Client: The target is an HTH cro/C1-type domain-containing protein from Rhodospirillales.

Target sequence: MTNINFNNVINRLKAAGKIKSEADMGNLLGKGPSYVSSRKSKNRPPSLDALTHLAFNLEQDIQEFQDEAREGLASVEEWESASILWELQNEVFAVIRETVQRDRPEVFDRHPELKRMTSWIKD

Starting minibinder: SIEELARAAQRAWPLLFEDAKREEAGESPSGDGEPLSEEEKQALFDILDEFRPTMLDIPFNKFGLA

Here is the predicted structure of the unmutated complex.
């Protein structure tokens, strides 16, 4: 069972200005606009594939923010929004790591880049 | 190592954010914390970039996780 639920993630993505609706969340998960509602009605968490798409999309926004911030162009409000995405991505990577280690440990042998990407969230 | 870079990146983000807050507030360095120099800020951004360089270039079908 993951620590992340859909409503919590959706609310945080809205607060960061990344999405406007539950259907938009489906796109960030690499799925269709009904993915979130379908998974919620079946009481199922997002799949490992969906979580990986989410982490990728968050990384894109975070890297764009870092480029602006490095140039001194980011306001504190933009830092606040980006920090929501940063923390959410850390949580998503932790869930990915735990899911692979618990349920599908062979995935890290097949995909050492995924192992590398999730290692940054170790305490 | 990768793990050391990860810990450095985790520390770098809040240091840069707090520096941005201090700069917007106009606080002088009166003993509670000095502003980061330009060199220090760039070193911290370099740490963030070094740890995280390749996600956008990874083809998604490489994971095969459906």
């Amino acid at each position: 069972m993951t620590n992340i639920n859909f409503n919590n993630v959706i609310n945080r993505l809205k607060a960061a200005g990344k999405i406007k609706s539950e259907a938009d969340m489906g796109n960030l998960l690499g799925k269709g606009p009904s993915y979130v509602s379908s998974r919620k009605s079946k009481n199922r968490p997002p799949s490992l594939d969906a979580l990986t798409h989410l982490a990728f999309n968050l990384e894109q926004d975070i890297q764009e923010f870092q480029d602006e911030a490095r140039e001194g162009l980011a306001s504190v409000e933009e830092w606040e929004s980006a920090s929501i995405l940063w923390e959410l991505q850390n949580e998503v990577f932790a869930v990915i790591r735990e899911t692979v280690q618990r349920d599908r440990p062979e995935v890290f042998d097949r995909h050492p880049e995924l192992k590398r990407m999730t290692s940054w969230i170790k305490d | 190592s990768i793990e050391e870079l990860a810990r450095a990146a985790q520390r770098a983000w809040p240091l840069l954010f707090e520096d941005a807050k201090r700069e917007e507030a106009g606080e002088s360095p009166s003993g509670d914390g000095e502003p980061l120099s330009e060199e220090e800020k760039q070193a911290l951004f370099d740490i963030l970039d070094e740890f995280r360089p390749t996600m956008l270039d990874i083809p998604f079908n490489k994971f095969g996780l459906a």

Consultant: Every structure and binding outcome here is a computed prediction of a variant's interface, not a measurement.

Client: What does F17H/F51Y do to the binder?

Consultant: It is predicted to be very damaging. In binder helix 1, F17 lies against target W79, E80 and S83; in helix 2, F51 meets target W120. Both replacements are more polar and may suit those tryptophans less, but the variant cannot be placed reliably, and neither change can be singled out.

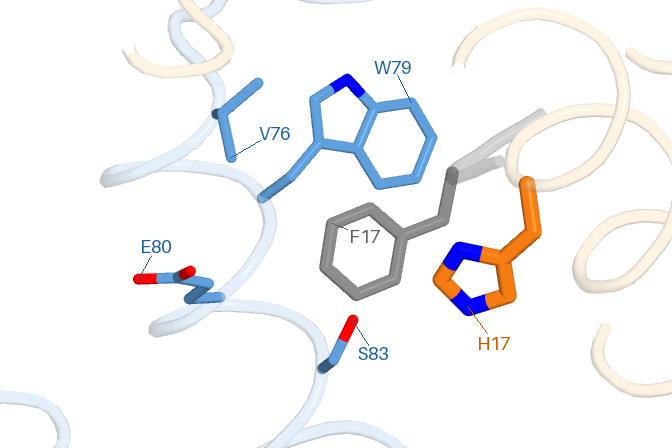
F17H overlaid on the earlier pose, with the old side chain gray, the new one orange, and target V76, W79, E80 and S83 blue. Here and below, any dashes link polar atoms that lie close in one sampled model; only those that persist from model to model count as bonds in the text.

Client: And W13Q/M55L?

Consultant: That ranks far lower, with no dependable binding arrangement. Binder W13 nestles among target I62, F65, W79 and W86 and hydrogen-bonds to S83, while binder M55 touches target F56 and E59. Glutamine probably cannot fill the tryptophan's largely hydrophobic pocket, though M55L may contribute.

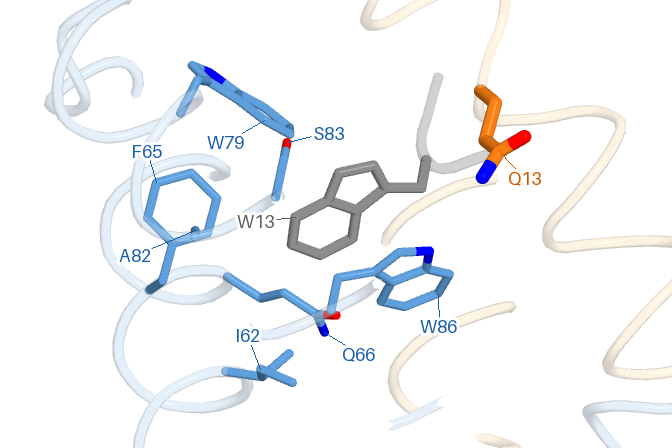
W13Q overlaid on the earlier pose, among target I62, F65, W79, S83 and W86.

Client: How does F17I/E50F fare?

Consultant: It underperforms badly in silico, and its placement is uncertain. Isoleucine removes the flat ring beside target W79, while phenylalanine replaces a charged helix 2 residue that only grazes target R116. Either lost aromatic contact or an exposed hydrophobic group could be responsible.

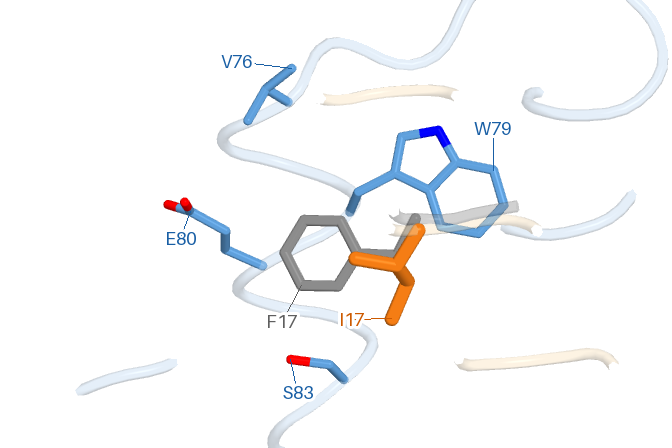
F17I beside target V76, W79, E80 and S83.

Client: What about E23R/F63S?

Consultant: The modelled interaction gets stronger, making this the running best. Binder position 23, in helix 1, has no consistent partner before or after. In the binder's tail, F63 touches target T52, H111 and L114, whereas serine just brushes target D49. Other contacts disappear too, so the contacts do not explain the gain.

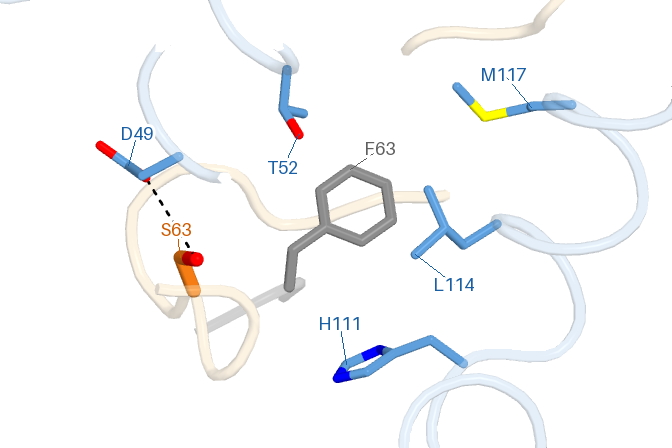
F63S near target D49, T52, H111 and L114.

Client: Building on that, F45P/E50M?

Consultant: It ranks far below the running best, without a credible docked structure. Binder F45 rests against target A69, R70 and W79, and the backbones of binder F45 and E50 hydrogen-bond to target R70 and R116, respectively. Proline removes the ring and probably distorts helix 2, though its effect is not separated from E50M.

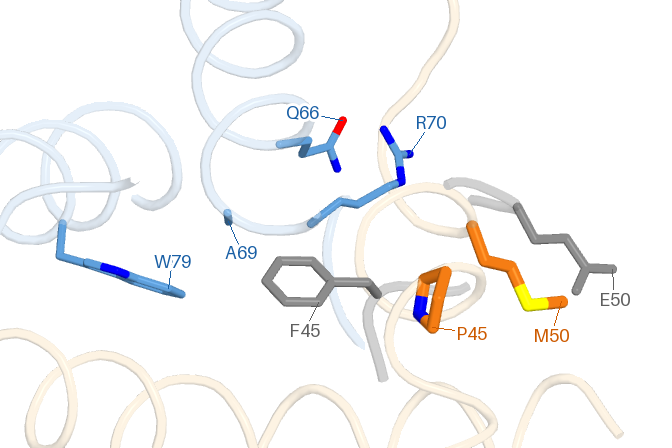
F45P/E50M with target Q66, A69, R70 and W79.

Client: What happens with A20M/A66K?

Consultant: The modelled interaction weakens. Binder A20 touches target W79, and methionine also reaches target S75 and V76. At the binder's end, lysine keeps a backbone hydrogen bond to target R104 but loses alanine's contact with target D49. That loss, or crowding at position 20, could account for it.

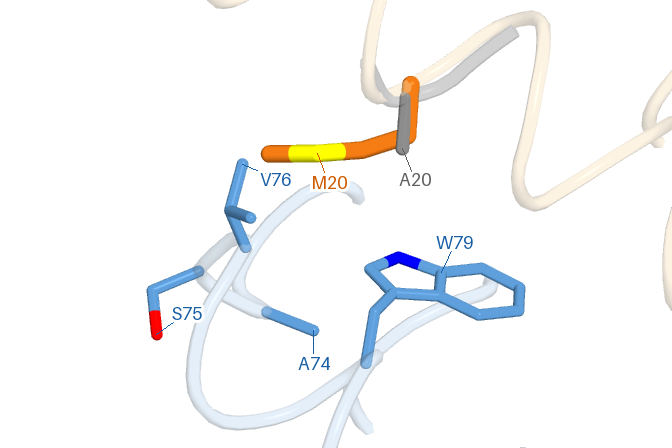
A20M beside target S75, V76 and W79.

Client: And A6L/P59H?

Consultant: This underperforms in silico. Binder A6 only skims the target, while leucine reaches target M117 and W120. Histidine meets target L114, where binder P59 has no regular partner. Binder M55 and L56 gain contacts too, so the decline has no evident explanation in the contacts.

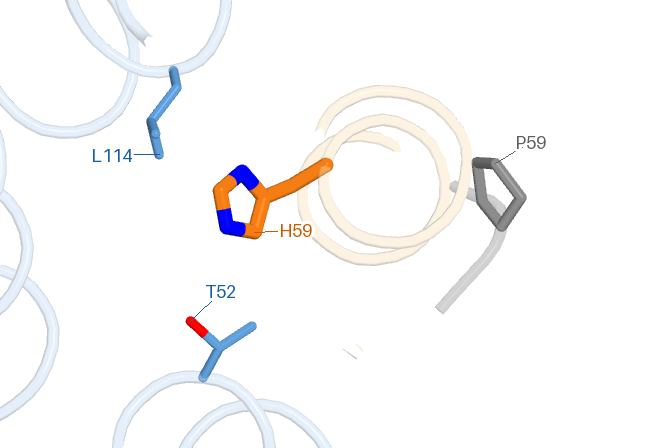
P59H near target T52 and L114, with the old binder overlaid on the new pose.

Client: What does P59V do alone?

Consultant: It is predicted to be advantageous and joins E23R/F63S in the running best. Unlike proline, valine settles against target T52 and I96. Elsewhere, binder E3 gains a salt bridge to target R116, binder L48 meets target W86, and binder D49 hydrogen-bonds to target Q63. A compact hydrophobic group seems to fit here, and removing proline may help helix 2 settle.

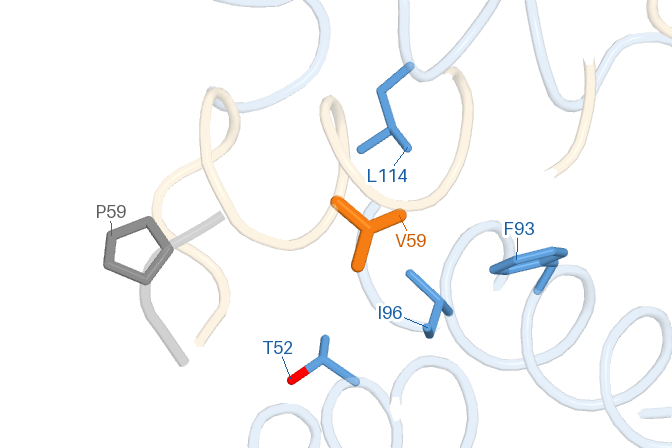
P59V near target T52, F93, I96 and L114, with the old binder overlaid on the new pose.

Client: What about reverting with S63F?

Consultant: The ranking is about level, so serine stays. Binder S63 now lightly touches target V107 and L114, whereas phenylalanine spreads across a patch that also includes target I96, V100 and F108. Those extra contacts bring no predicted benefit, which also cautions against crediting the earlier gain to F63S alone.

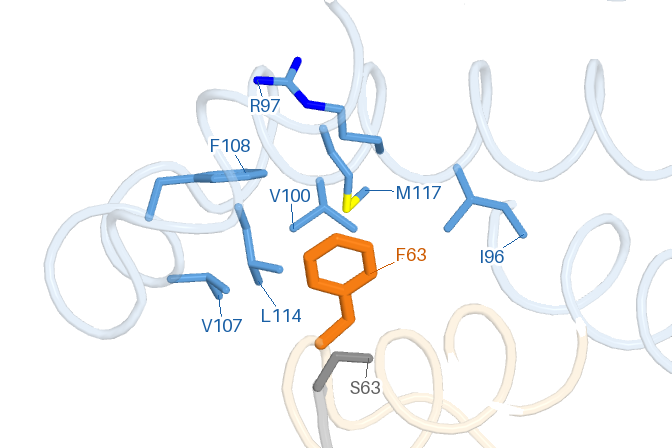
S63F among target I96, V100, V107, F108 and L114.

Client: And Q42E?

Consultant: It is predicted to be tolerated, with no real gain, and is not kept. Binder Q42, in helix 2, hydrogen-bonds to the side chain and backbone of target R70. Glutamate forms a salt bridge with that arginine instead, apparently an even trade.

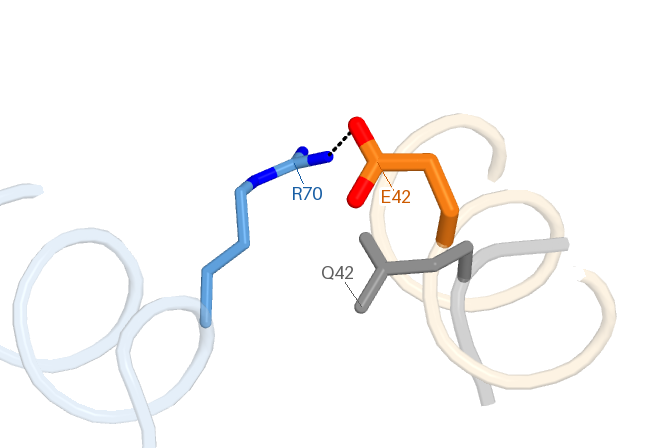
Q42E beside target R70.

Client: How does S37T/M55Q compare?

Consultant: It ranks lower. Binder loop position 37 makes no lasting contact either way. Binder M55 now lies against target F93 and M117, as does glutamine. A polar amide probably suits these hydrophobic neighbours less, although a loop effect remains possible.

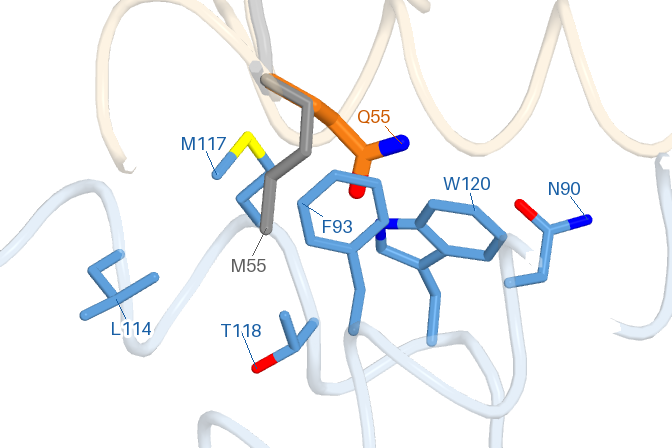
M55Q near target F93, L114, M117 and W120.

Client: What about A20L/E24A?

Consultant: The modelled interaction gets weaker. Leucine keeps target W79 and adds V76, but alanine gives up binder E24's hydrogen bond to the target V76 backbone. Binder Q42 also loses its bond to the target R70 backbone. Added bulk, lost hydrogen bonds or both may be responsible.

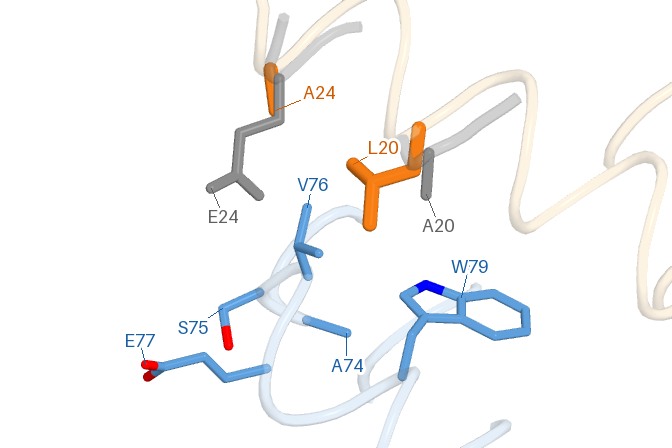
A20L/E24A beside target S75, V76 and W79.

Client: And D49Y/R52Q?

Consultant: That pair is predicted to be damaging. Binder D49 and R52 form salt bridges with target R70 and E59, respectively, and both hydrogen-bond to target Q63 and Q66. Tyrosine bonds to target D67 instead, and glutamine retains the Q66 bond, but both salt bridges vanish. Neutral groups seem poor substitutes for matched charges here.

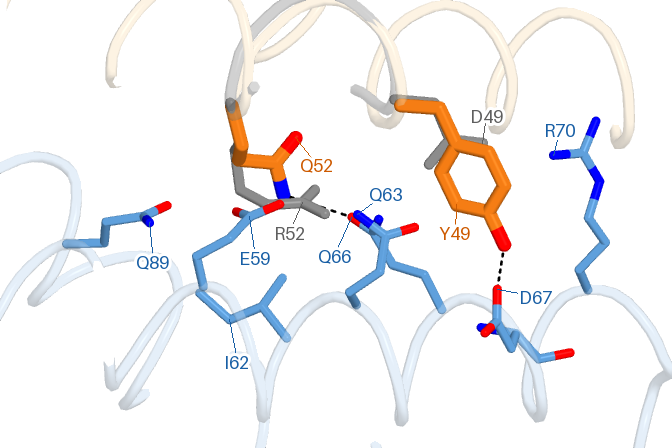
D49Y/R52Q with target E59, Q63, Q66, D67 and R70.

Client: What comes of V59S/A66R?

Consultant: It underperforms the running best in silico. Serine loses valine's contacts with target T52 and I96, while arginine brings the binder's otherwise disengaged end against target D49. The lost hydrophobic contact is a plausible cause, though the changes are not separated.

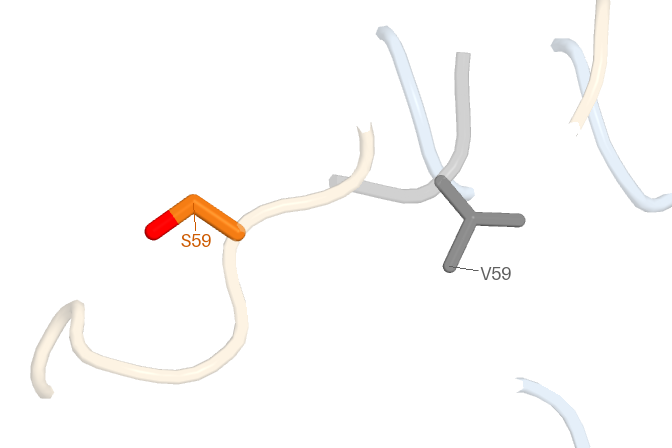
V59S, with the old binder overlaid on the new pose and no target residue close enough to show.

Client: How about F60L?

Consultant: The modelled interaction is essentially unchanged, and F60 stays. This binder ring touches target T52 and F56, while leucine keeps only F56. A smaller hydrophobic side chain appears sufficient.

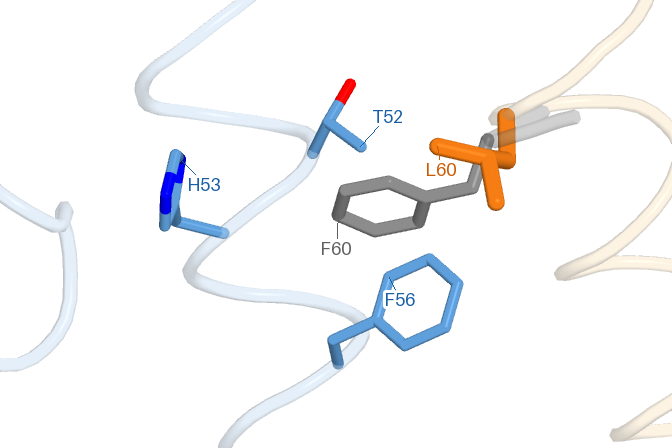
F60L beside target T52, H53 and F56.

Client: And R52D?

Consultant: It ranks far lower, and no trustworthy complex emerges. Besides pairing with target E59, binder R52 lies along target I62 and W86 and hydrogen-bonds to Q63 and Q66. Aspartate is probably too short for that network and may repel E59. This single change shows how much the prediction depends on position 52.

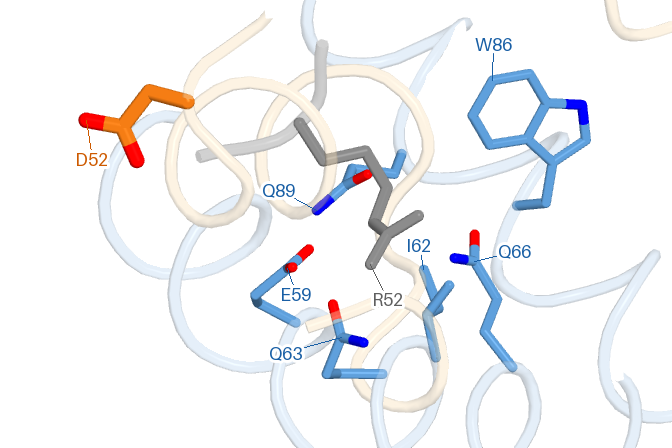
R52D overlaid on the earlier pose, near target E59, I62, Q63, Q66 and W86.

Client: What does A20E/M55Q do?

Consultant: The modelled interaction becomes much weaker. Binder position 20 still touches target W79, and position 55 target F93 and M117, but hydrogen bonds from binder E24, Q42 and D49 are lost. The drop exceeds that of S37T/M55Q, suggesting an added cost for a larger, charged group against W79.

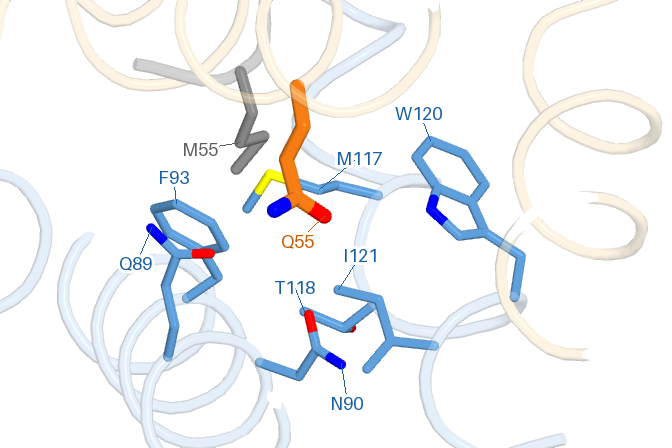
M55Q near target N90, F93, M117 and W120.

Client: And W13N/Q42D?

Consultant: It is predicted to be severely damaging. Of the pocket around binder W13, asparagine retains only target W86. Aspartate trades binder Q42's hydrogen bonds for a salt bridge with target R70, and binder D49 and R52 lose hydrogen bonds as well. Since Q42E is tolerated, the emptied pocket is the likelier cause.

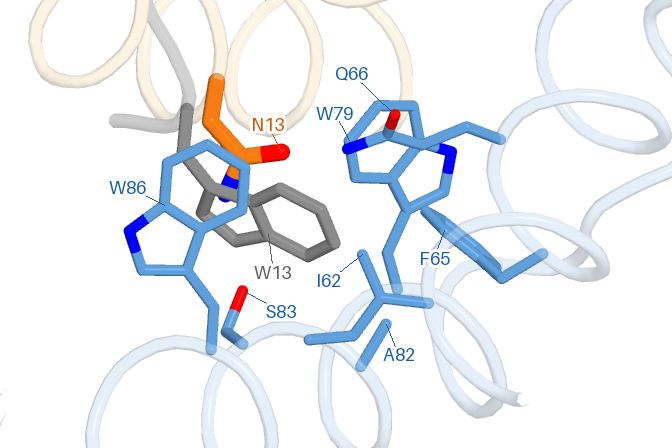
W13N among target I62, F65, W79, S83 and W86.

Client: Which design comes out best overall?

Consultant: The one carrying E23R/P59V/F63S. It far outperforms the start in silico, and its interface is predicted with confidence.

Final sequence: SIEELARAAQRAWPLLFEDAKRREAGESPSGDGEPLSEEEKQALFDILDEFRPTMLDIVFNKSGLA

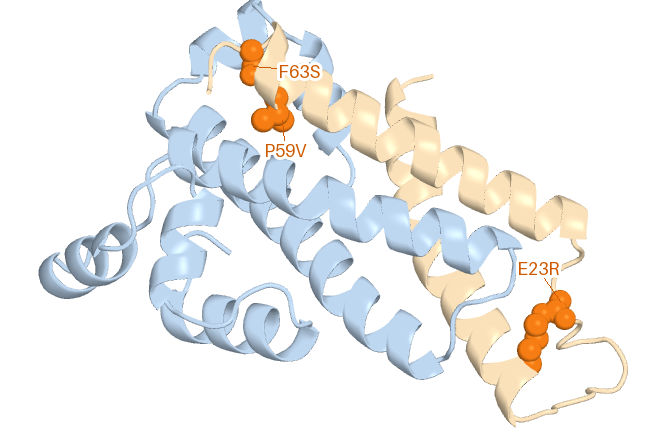
The final complex, with the target pale blue, the binder pale orange and the side chains changed by E23R/P59V/F63S as orange spheres.

Client: So what does this target want from a binder?

Consultant: The predictions favor an aromatic core, with binder W13 in the pocket lined by target I62, F65, W79 and W86, and binder F17, F45 and a small A20 around target W79. Beside it they favor matched charges: binder R52 facing target E59, and binder D46 and D49 facing target R70. Further along helix 2 they favor hydrophobic groups, with binder M55 against target F93 and M117, and binder V59 against target T52 and I96. Binder position 42 accepts glutamine or glutamate, 60 phenylalanine or leucine, and 63 serine or phenylalanine.

In the binder, they disfavor reversing the charge at 52, shrinking the aromatic anchors, proline at 45 or 59, bulk or charge at 20, and polar groups at 55 or 59. The evidence is cleanest for R52D and P59V, since the other gains and losses come from paired changes. Throughout, the predictions favor side chains that match their surroundings over ones that merely add contacts.